Side-chain chemistry of a minibinder for a Sporosarcina transcriptional regulator

The helical surface of this Sporosarcina transcriptional regulator poses a mixed chemical problem. Tyrosine rings and aliphatic side chains lie among amides and charged groups, so a binder has to cover the nonpolar patches while compensating any polar group it takes away from water.

The target sequence is MQTSTIEDTFEQIYIQLVKFSEKIQVIQNLSYRITGKLQEPLPKQWTAFNHFFNSGMYYHYRCQGYVECLLVTDAYSSDSINIWINELVYPAAENFTQAMMYFEQIESTADIIKLQEFATVKQQMKEFQQIAMLIIQYANQLNTTTPPFKM

The 94-residue minibinder starts as RRKELKEAILLGRLNREIFQVRQELGLSSKDAVEFDDLVEESKEYIAFEKAMEKYLESDDDDDEEELEKIHEKLLEAIVKIGEKVKKESKKKKK

This is the structural model for those sequences.
């Protein structure tokens, strides 16, 4: 593994993680606005979506902070990289996959799908998925200890 | 590209700091929307964006120092906004 290649790789990963953070923030803000427009009790699928999305977001921000630390310290060991993958990237991906599963079930629910904000979230989810796939692809290429994540 | 990475580092730190304030305060969904809006509308946030763009174009040490000062003021504003939003929410829930 070339040192200059790994540094370039993590610089690109960090750029994608920040783009992903921007998308996450847009989706979460819209999600909160949608929630404010719904009458209680909230649809179960919507509640589950928000739960898993927020959990994925928690892991994502730790994921971003970890890479920032690697970039600053220049400490690219196999152990550090595999901790980042297995304790942060893959748990974030698992939670976001669950969130997307529940989100897709919402599309059969008539009341929430009528909101303009829902159409916007649906559109934003496309870019969200593209960036998520890029980050997972990087993690899978770097992974030396576990089976690669499948989305 | 070094400019794209510098921008990502600056925005990434800010994004994490905003998230941390929301989490530490335990803002409800309604309060989180108000918090996000107030932060993005604040003079401190607008000043940060302008200072960041100036520094990214110039790569000048003076611009970087000014950006750091503005960033510190923005962090203070983010915390104050979050505390104000939470305090106002508690008053409404008597």
């Amino acid at each position: 593994m070339q040192t200059s290649t790994i540094e370039d790789t993590f610089e690109q990963i960090y750029i994608q993680l920040v783009k992903f953070s921007e998308k996450i923030q847009v989706i979460q803000n819209l999600s909160y606005r949608i929630t404010g427009k719904l009458q209680e009790p909230l649809p179960k699928q919507w509640t589950a979506f928000n739960h898993f999305f927020n959990s994925g977001m928690y892991y994502h921000y730790r994921c971003q902070g970890y890479v920032e630390c690697l970039l600053v310290t220049d400490a690219y060991s196999s152990d550090s990289i595999n901790i980042w993958i297995n304790e942060l990237v893959y748990p974030a991906a698992e939670n976001f996959t669950q969130a997307m599963m529940y989100f897709e079930q919402i599309e059969s629910t008539a009341d929430i799908i009528k909101l303009q904000e829902f159409a916007t979230v649906k559109q934003q989810m496309k870019e969200f998925q593209q960036i998520a796939m890029l980050i997972i692809q990087y993690a899978n290429q770097l992974n030396t200890t576990t089976p690669p994540f499948k989305m | 590209r070094r400019k794209e990475l510098k921008e990502a580092i600056l925005l990434g730190r800010l994004n994490r700091e905003i998230f941390q304030v929301r989490q530490e305060l335990g803002l409800s969904s309604k309060d989180a929307v108000e918090f996000d809006d107030l932060v993005e509308e604040s003079k401190e946030y607008i000043a940060f964006e302008k200072a960041m763009e100036k520094y990214l174009e110039s790569d000048d040490d003076d611009d970087e120092e000014e950006l750091e000062k503005i960033h510190e003021k923005l962090l203070e504003a983010i915390v104050k906004i979050g505390e104000k939003v939470k305090k106002e929410s508690k008053k409404k829930k008597k």

All structures and effects on binding described here are computed predictions, not laboratory measurements. Each step makes one substitution in the parent sequence, meaning the best binder so far.

The first step is p.Phe19Tyr, in binder helix 1, and it ranks higher. Both rings pack against target Met57 and Tyr61, so the contacts do not explain the gain. The hydroxyl may simply suit a partly solvated location. Tyr19 enters the parent sequence.

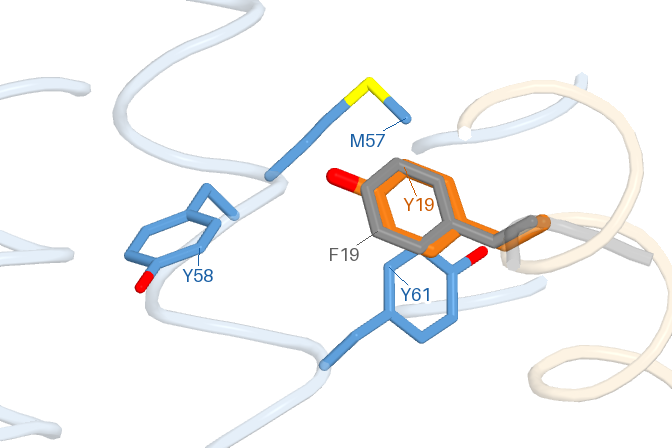
The p.Phe19Tyr substitution, with the old side chain gray, the new one orange, and target Met57, Tyr58 and Tyr61 blue. Dashes in these pictures mark polar contacts in a single prediction; only those that persist from model to model count as bonds in the text.

With p.Asp36Phe, in helix 2, predicted affinity decreases. The aspartate hydrogen-bonds to target Asn29, whereas the ring lies against Asn29 and Gln25. Covering these amides without offering a polar partner is probably a poor exchange.

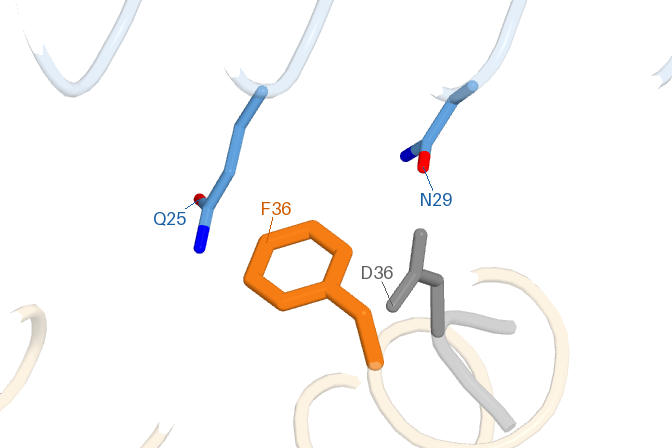
Binder p.Asp36Phe beside target Gln25 and Asn29.

In helix 1, p.Glu4Tyr ranks far lower. Glutamate rests on target Ile15 and forms a salt bridge with target Lys19, but tyrosine only grazes the isoleucine. Binder Leu5 and Arg16 also lose their packing against target Ile15 and Gln64, respectively, suggesting a disturbance that spreads along the helix.

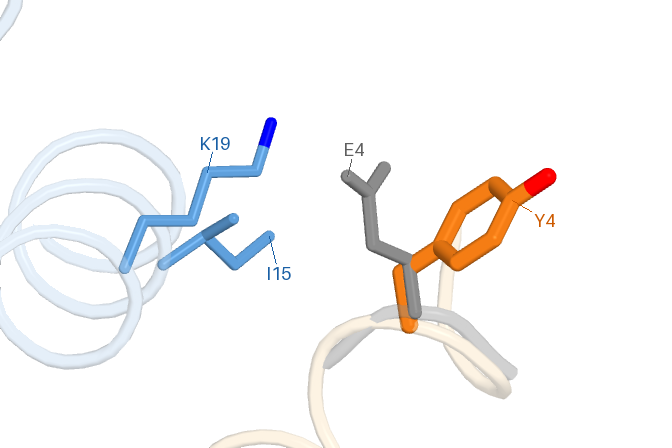
Binder p.Glu4Tyr with target Ile15 and Lys19.

Next door, p.Leu5Ile leaves predicted affinity about the same. The branched isomer still touches target Glu11 and trades target Ile15 for Tyr14. Binder Glu4 loses its salt bridge, and binder Ala8 its contact with target Val18. These changes may be minor or may offset one another, and Leu5 stays.

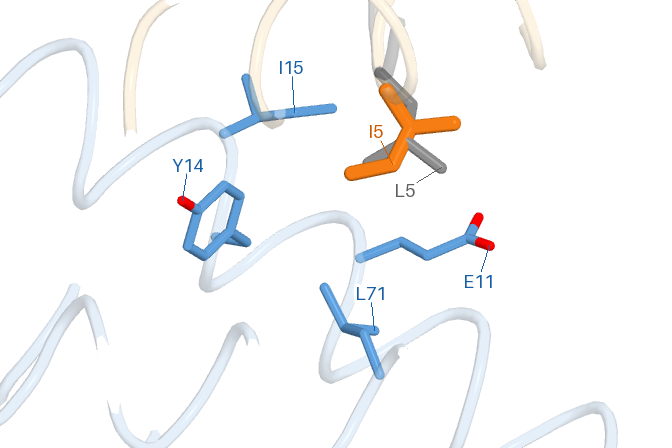
Target Glu11, Tyr14, Ile15 and Leu71 around p.Leu5Ile.

The helix 2 substitution p.Val33Gly ranks lower. Valine's packing against target Tyr32 and Arg33 gives way to a backbone hydrogen bond with target Asn29, which loses its bond to binder Asp36. Binder Leu5 also leaves target Ile15. Lost packing and glycine's weak helix propensity could both contribute.

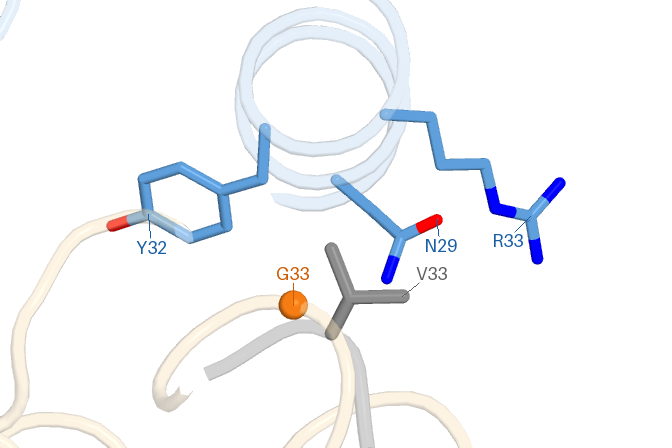
Binder p.Val33Gly near target Asn29, Tyr32 and Arg33.

One turn along, p.Asp37Phe decreases predicted affinity. Aspartate pairs with the positive charge of target Arg33, while phenylalanine finds no stable partner. The likely cost is a salt bridge surrendered for nothing.

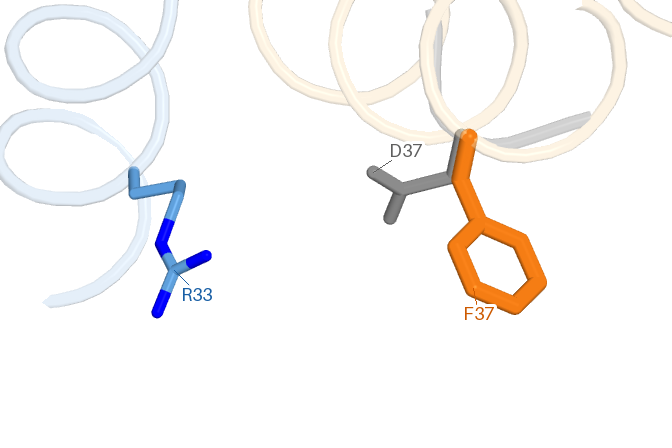
Binder p.Asp37Phe and target Arg33.

Back in helix 1, p.Gly12Val ranks far lower. The glycine backbone comes close enough to hydrogen-bond with target Gln64. The valine variant cannot be placed reliably, so its contacts are unknown, but a branched side chain plausibly crowds this close approach.

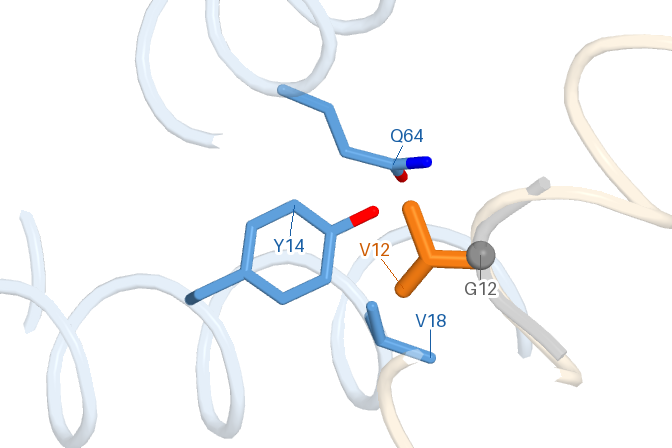
The p.Gly12Val variant overlaid on the parent pose, with target Tyr14, Val18 and Gln64.

Predicted affinity decreases with the charge reversal p.Glu4Arg. Arginine preserves the packing against target Ile15, although binder Leu5 loses its own contact there. A positive group now sits near target Lys19, presumably turning attraction into repulsion.

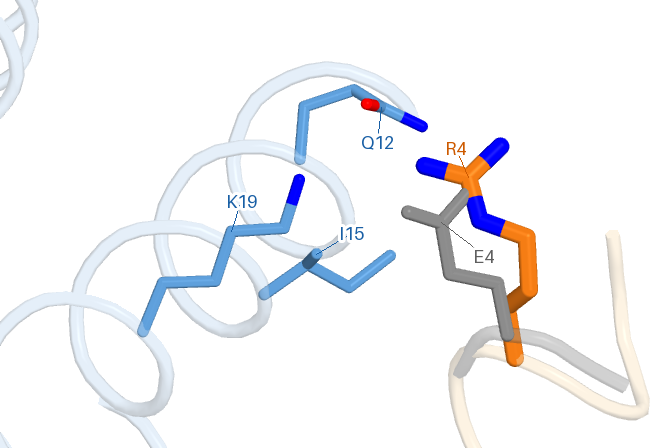
Target Gln12, Ile15 and Lys19 around p.Glu4Arg.

The next step, p.Ser29Phe in helix 2, ranks lower. Serine already sits against target Tyr32, and phenylalanine keeps that contact while reaching target Thr35. The extra contact brings no benefit, and the source of the penalty is not evident.

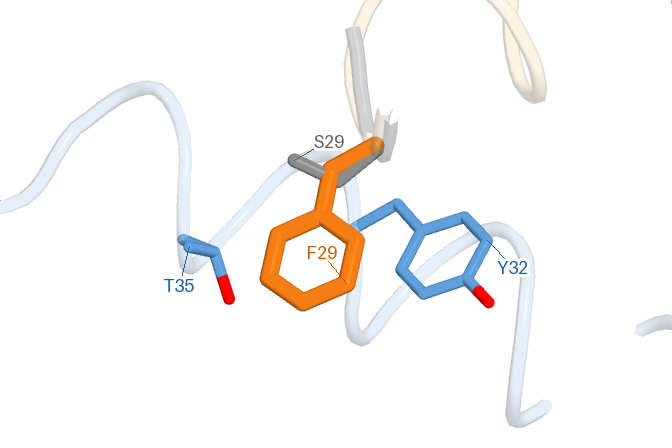
Binder p.Ser29Phe beside target Tyr32 and Thr35.

A neutral amide, introduced by p.Glu4Asn, decreases predicted affinity. The shorter side chain hardly reaches target Ile15 and cannot form a salt bridge with target Lys19, and binder Leu5 again loses the isoleucine. Taken together, the replacements at position 4 suggest that glutamate supplies a useful combination of reach and negative charge.

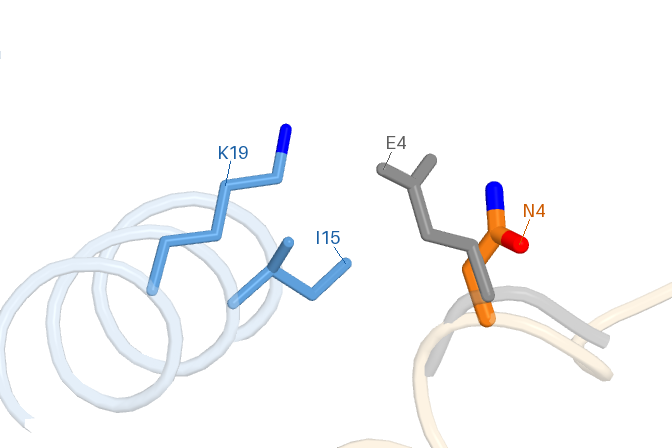
Binder p.Glu4Asn with target Ile15 and Lys19.

With p.Tyr19Leu, the design ranks far lower. Leucine retains target Tyr61 but loses Met57, and the binder shifts. Binder Arg13 no longer packs against target Glu68, nor binder Arg16 against target Gln64 and Gly65. An aromatic ring here, whether phenylalanine or tyrosine, seems to help seat helix 1.

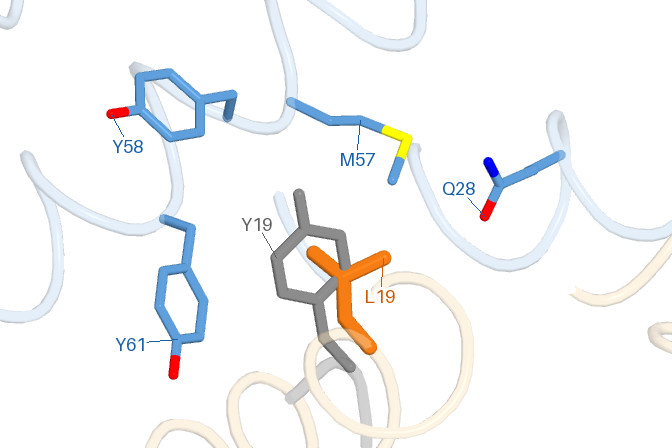
Target Gln28, Met57, Tyr58 and Tyr61 around p.Tyr19Leu.

The nearly isosteric p.Asp36Asn ranks lower. Asparagine still hydrogen-bonds to target Asn29 and also packs against it, while binder Arg13 loses its packing with target Glu68. Since both neutral replacements at position 36 fall behind, the carboxylate itself may matter.

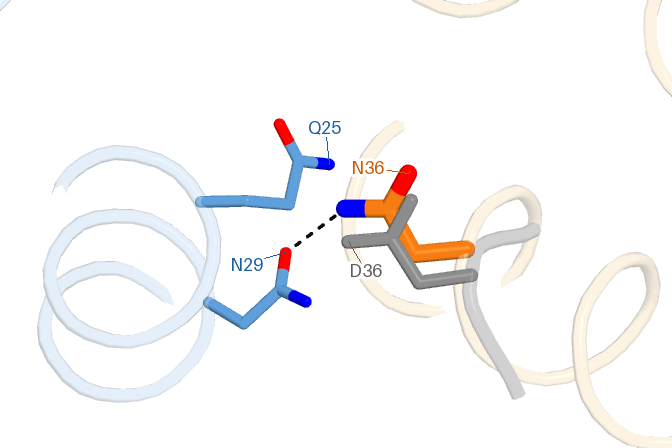
Binder p.Asp36Asn beside target Gln25 and Asn29.

Predicted affinity is essentially unchanged by p.Arg13Gln in helix 1. The salt bridge to target Glu68 becomes a hydrogen bond, and the packing persists. A positive charge appears unnecessary here, though the parent sequence keeps arginine.

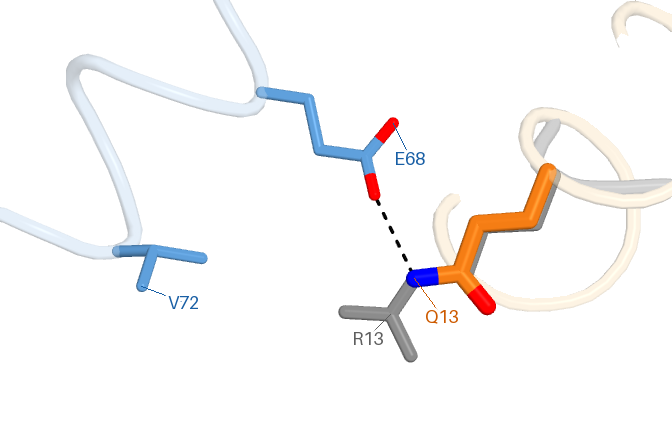
Binder p.Arg13Gln with target Glu68 and Val72.

At the same position, p.Arg13Ile ranks about level with the parent sequence. Isoleucine gives up the salt bridge and only brushes target Tyr14, Gln64 and Glu68. Position 13 therefore seems to contribute little, perhaps because binder Arg16 also pairs with that glutamate. Arg13 remains.

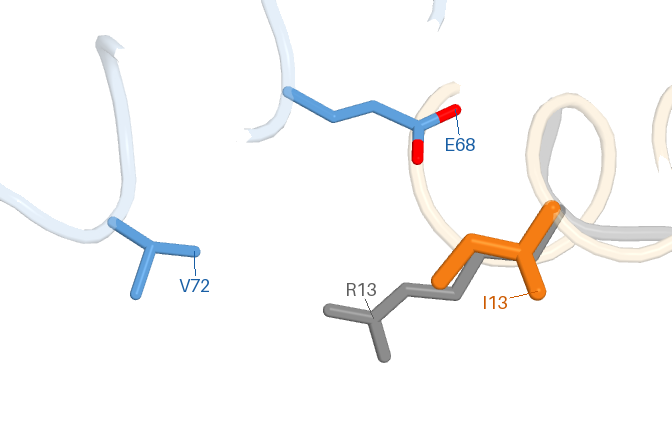
Binder p.Arg13Ile with target Glu68 and Val72.

In the N-terminal loop, p.Arg1Lys makes no appreciable difference to predicted affinity. Arginine has no persistent contact, while lysine forms a salt bridge with target Asp8. An ion pair at a flexible, hydrated terminus may be worth little, and the substitution is not carried forward.

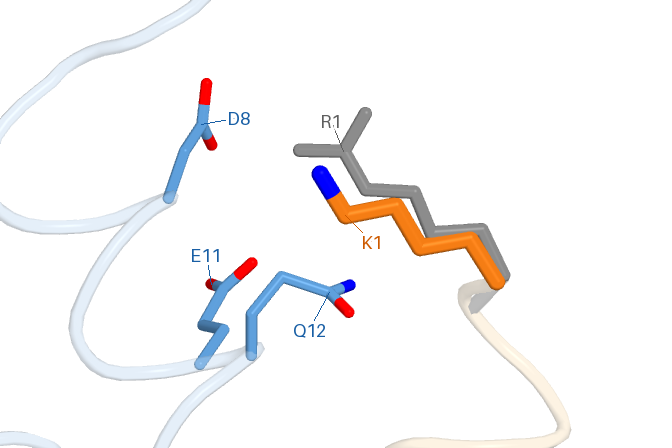
Target Asp8, Glu11 and Gln12 near p.Arg1Lys.

With p.Asn15Gln, in helix 1, predicted affinity increases. Asparagine only skims target Val18, Ser21, Glu22, Gln25 and Tyr61. Glutamine, a methylene longer, packs against target Ser21 and hydrogen-bonds to Ser21, Gln64 and the Val18 backbone. The added reach probably lets the amide meet its partners with suitable geometry.

The surrounding network rearranges too. Binder Arg16 gains hydrogen bonds to target Tyr14 and Gln64, and binder Asp36 switches from target Asn29 to Gln25. Binder Gly12 loses its bond to target Gln64, and binder Leu5 its contact with target Ile15. Gln15 joins Tyr19 in the parent sequence.

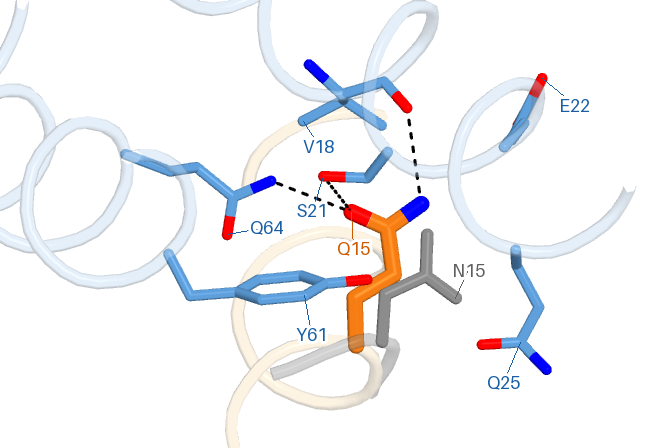
Binder p.Asn15Gln among target Val18, Ser21, Glu22, Gln25, Tyr61 and Gln64.

At the N terminus, p.Arg1Phe ranks far lower than this updated parent sequence. Arginine has no lasting target contact to lose, yet the variant has no dependable predicted placement. The contacts leave this result unexplained.

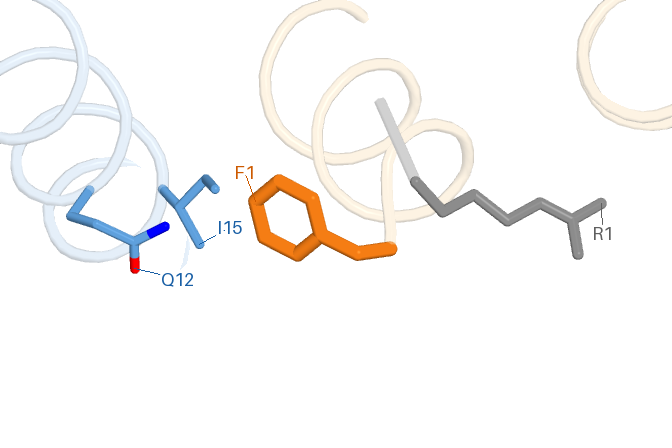
The p.Arg1Phe variant overlaid on the parent pose, with target Gln12 and Ile15.

In helix 3, p.Tyr55Phe leaves the ranking much as it is. Neither ring engages the target consistently, which may be why removing the hydroxyl matters so little. Tyr55 is retained.

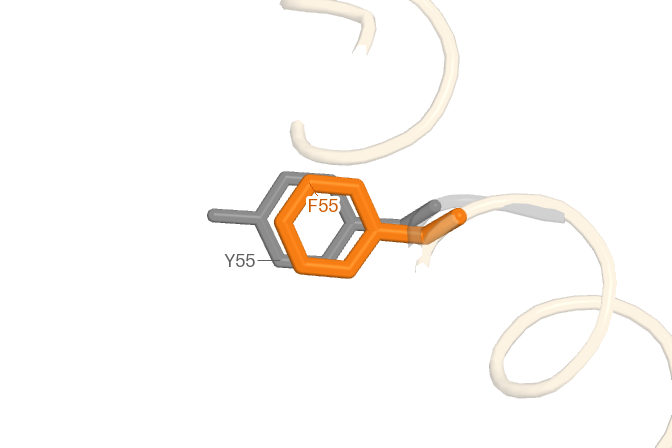
Binder p.Tyr55Phe, with no target residue close enough to draw.

The best design overall carries p.Asn15Gln and p.Phe19Tyr. It ranks far higher than the starting design, and its interface is predicted with confidence.

Its sequence is RRKELKEAILLGRLQREIYQVRQELGLSSKDAVEFDDLVEESKEYIAFEKAMEKYLESDDDDDEEELEKIHEKLLEAIVKIGEKVKKESKKKKK

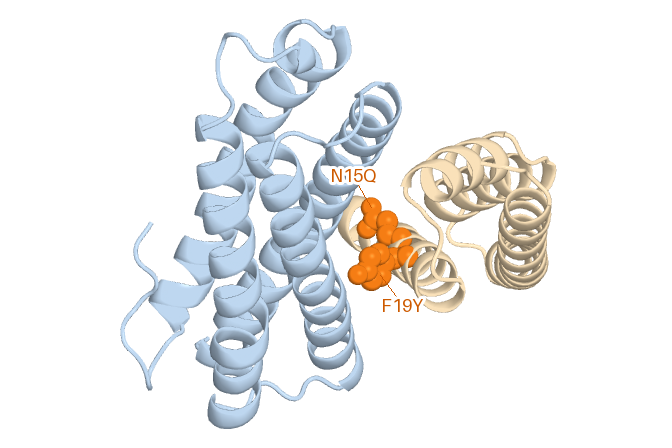
The final complex, with the target pale blue, the binder pale orange, and the side chains from p.Asn15Gln and p.Phe19Tyr as orange spheres.

For this target, the predictions favor a helix 1 that combines aromatic packing with well-placed polar groups. Binder position 19 prefers a ring, tyrosine over phenylalanine, against target Met57 and Tyr61. Position 15 prefers an amide long enough to reach target Ser21 and Gln64, position 12 favors glycine over valine, and position 4 does best with glutamate, although its salt bridge is absent from the final model. Binder Ala8, Ile9, Arg16 and Arg22 also line the interface, but no step tests them.

On helix 2, the predictions favor a small serine at 29 and valine at 33 against target Tyr32, with aspartates at 36 and 37 facing the target's amides and Arg33. Binder positions 5, 13 and 55 tolerate the substitutions tried. The changes to avoid are leucine at 19, a branched side chain at 12, positive charge beside target Lys19, glycine at 33, loss of the carboxylates at 4, 36 or 37, and new aromatic bulk at those positions or at 1 and 29.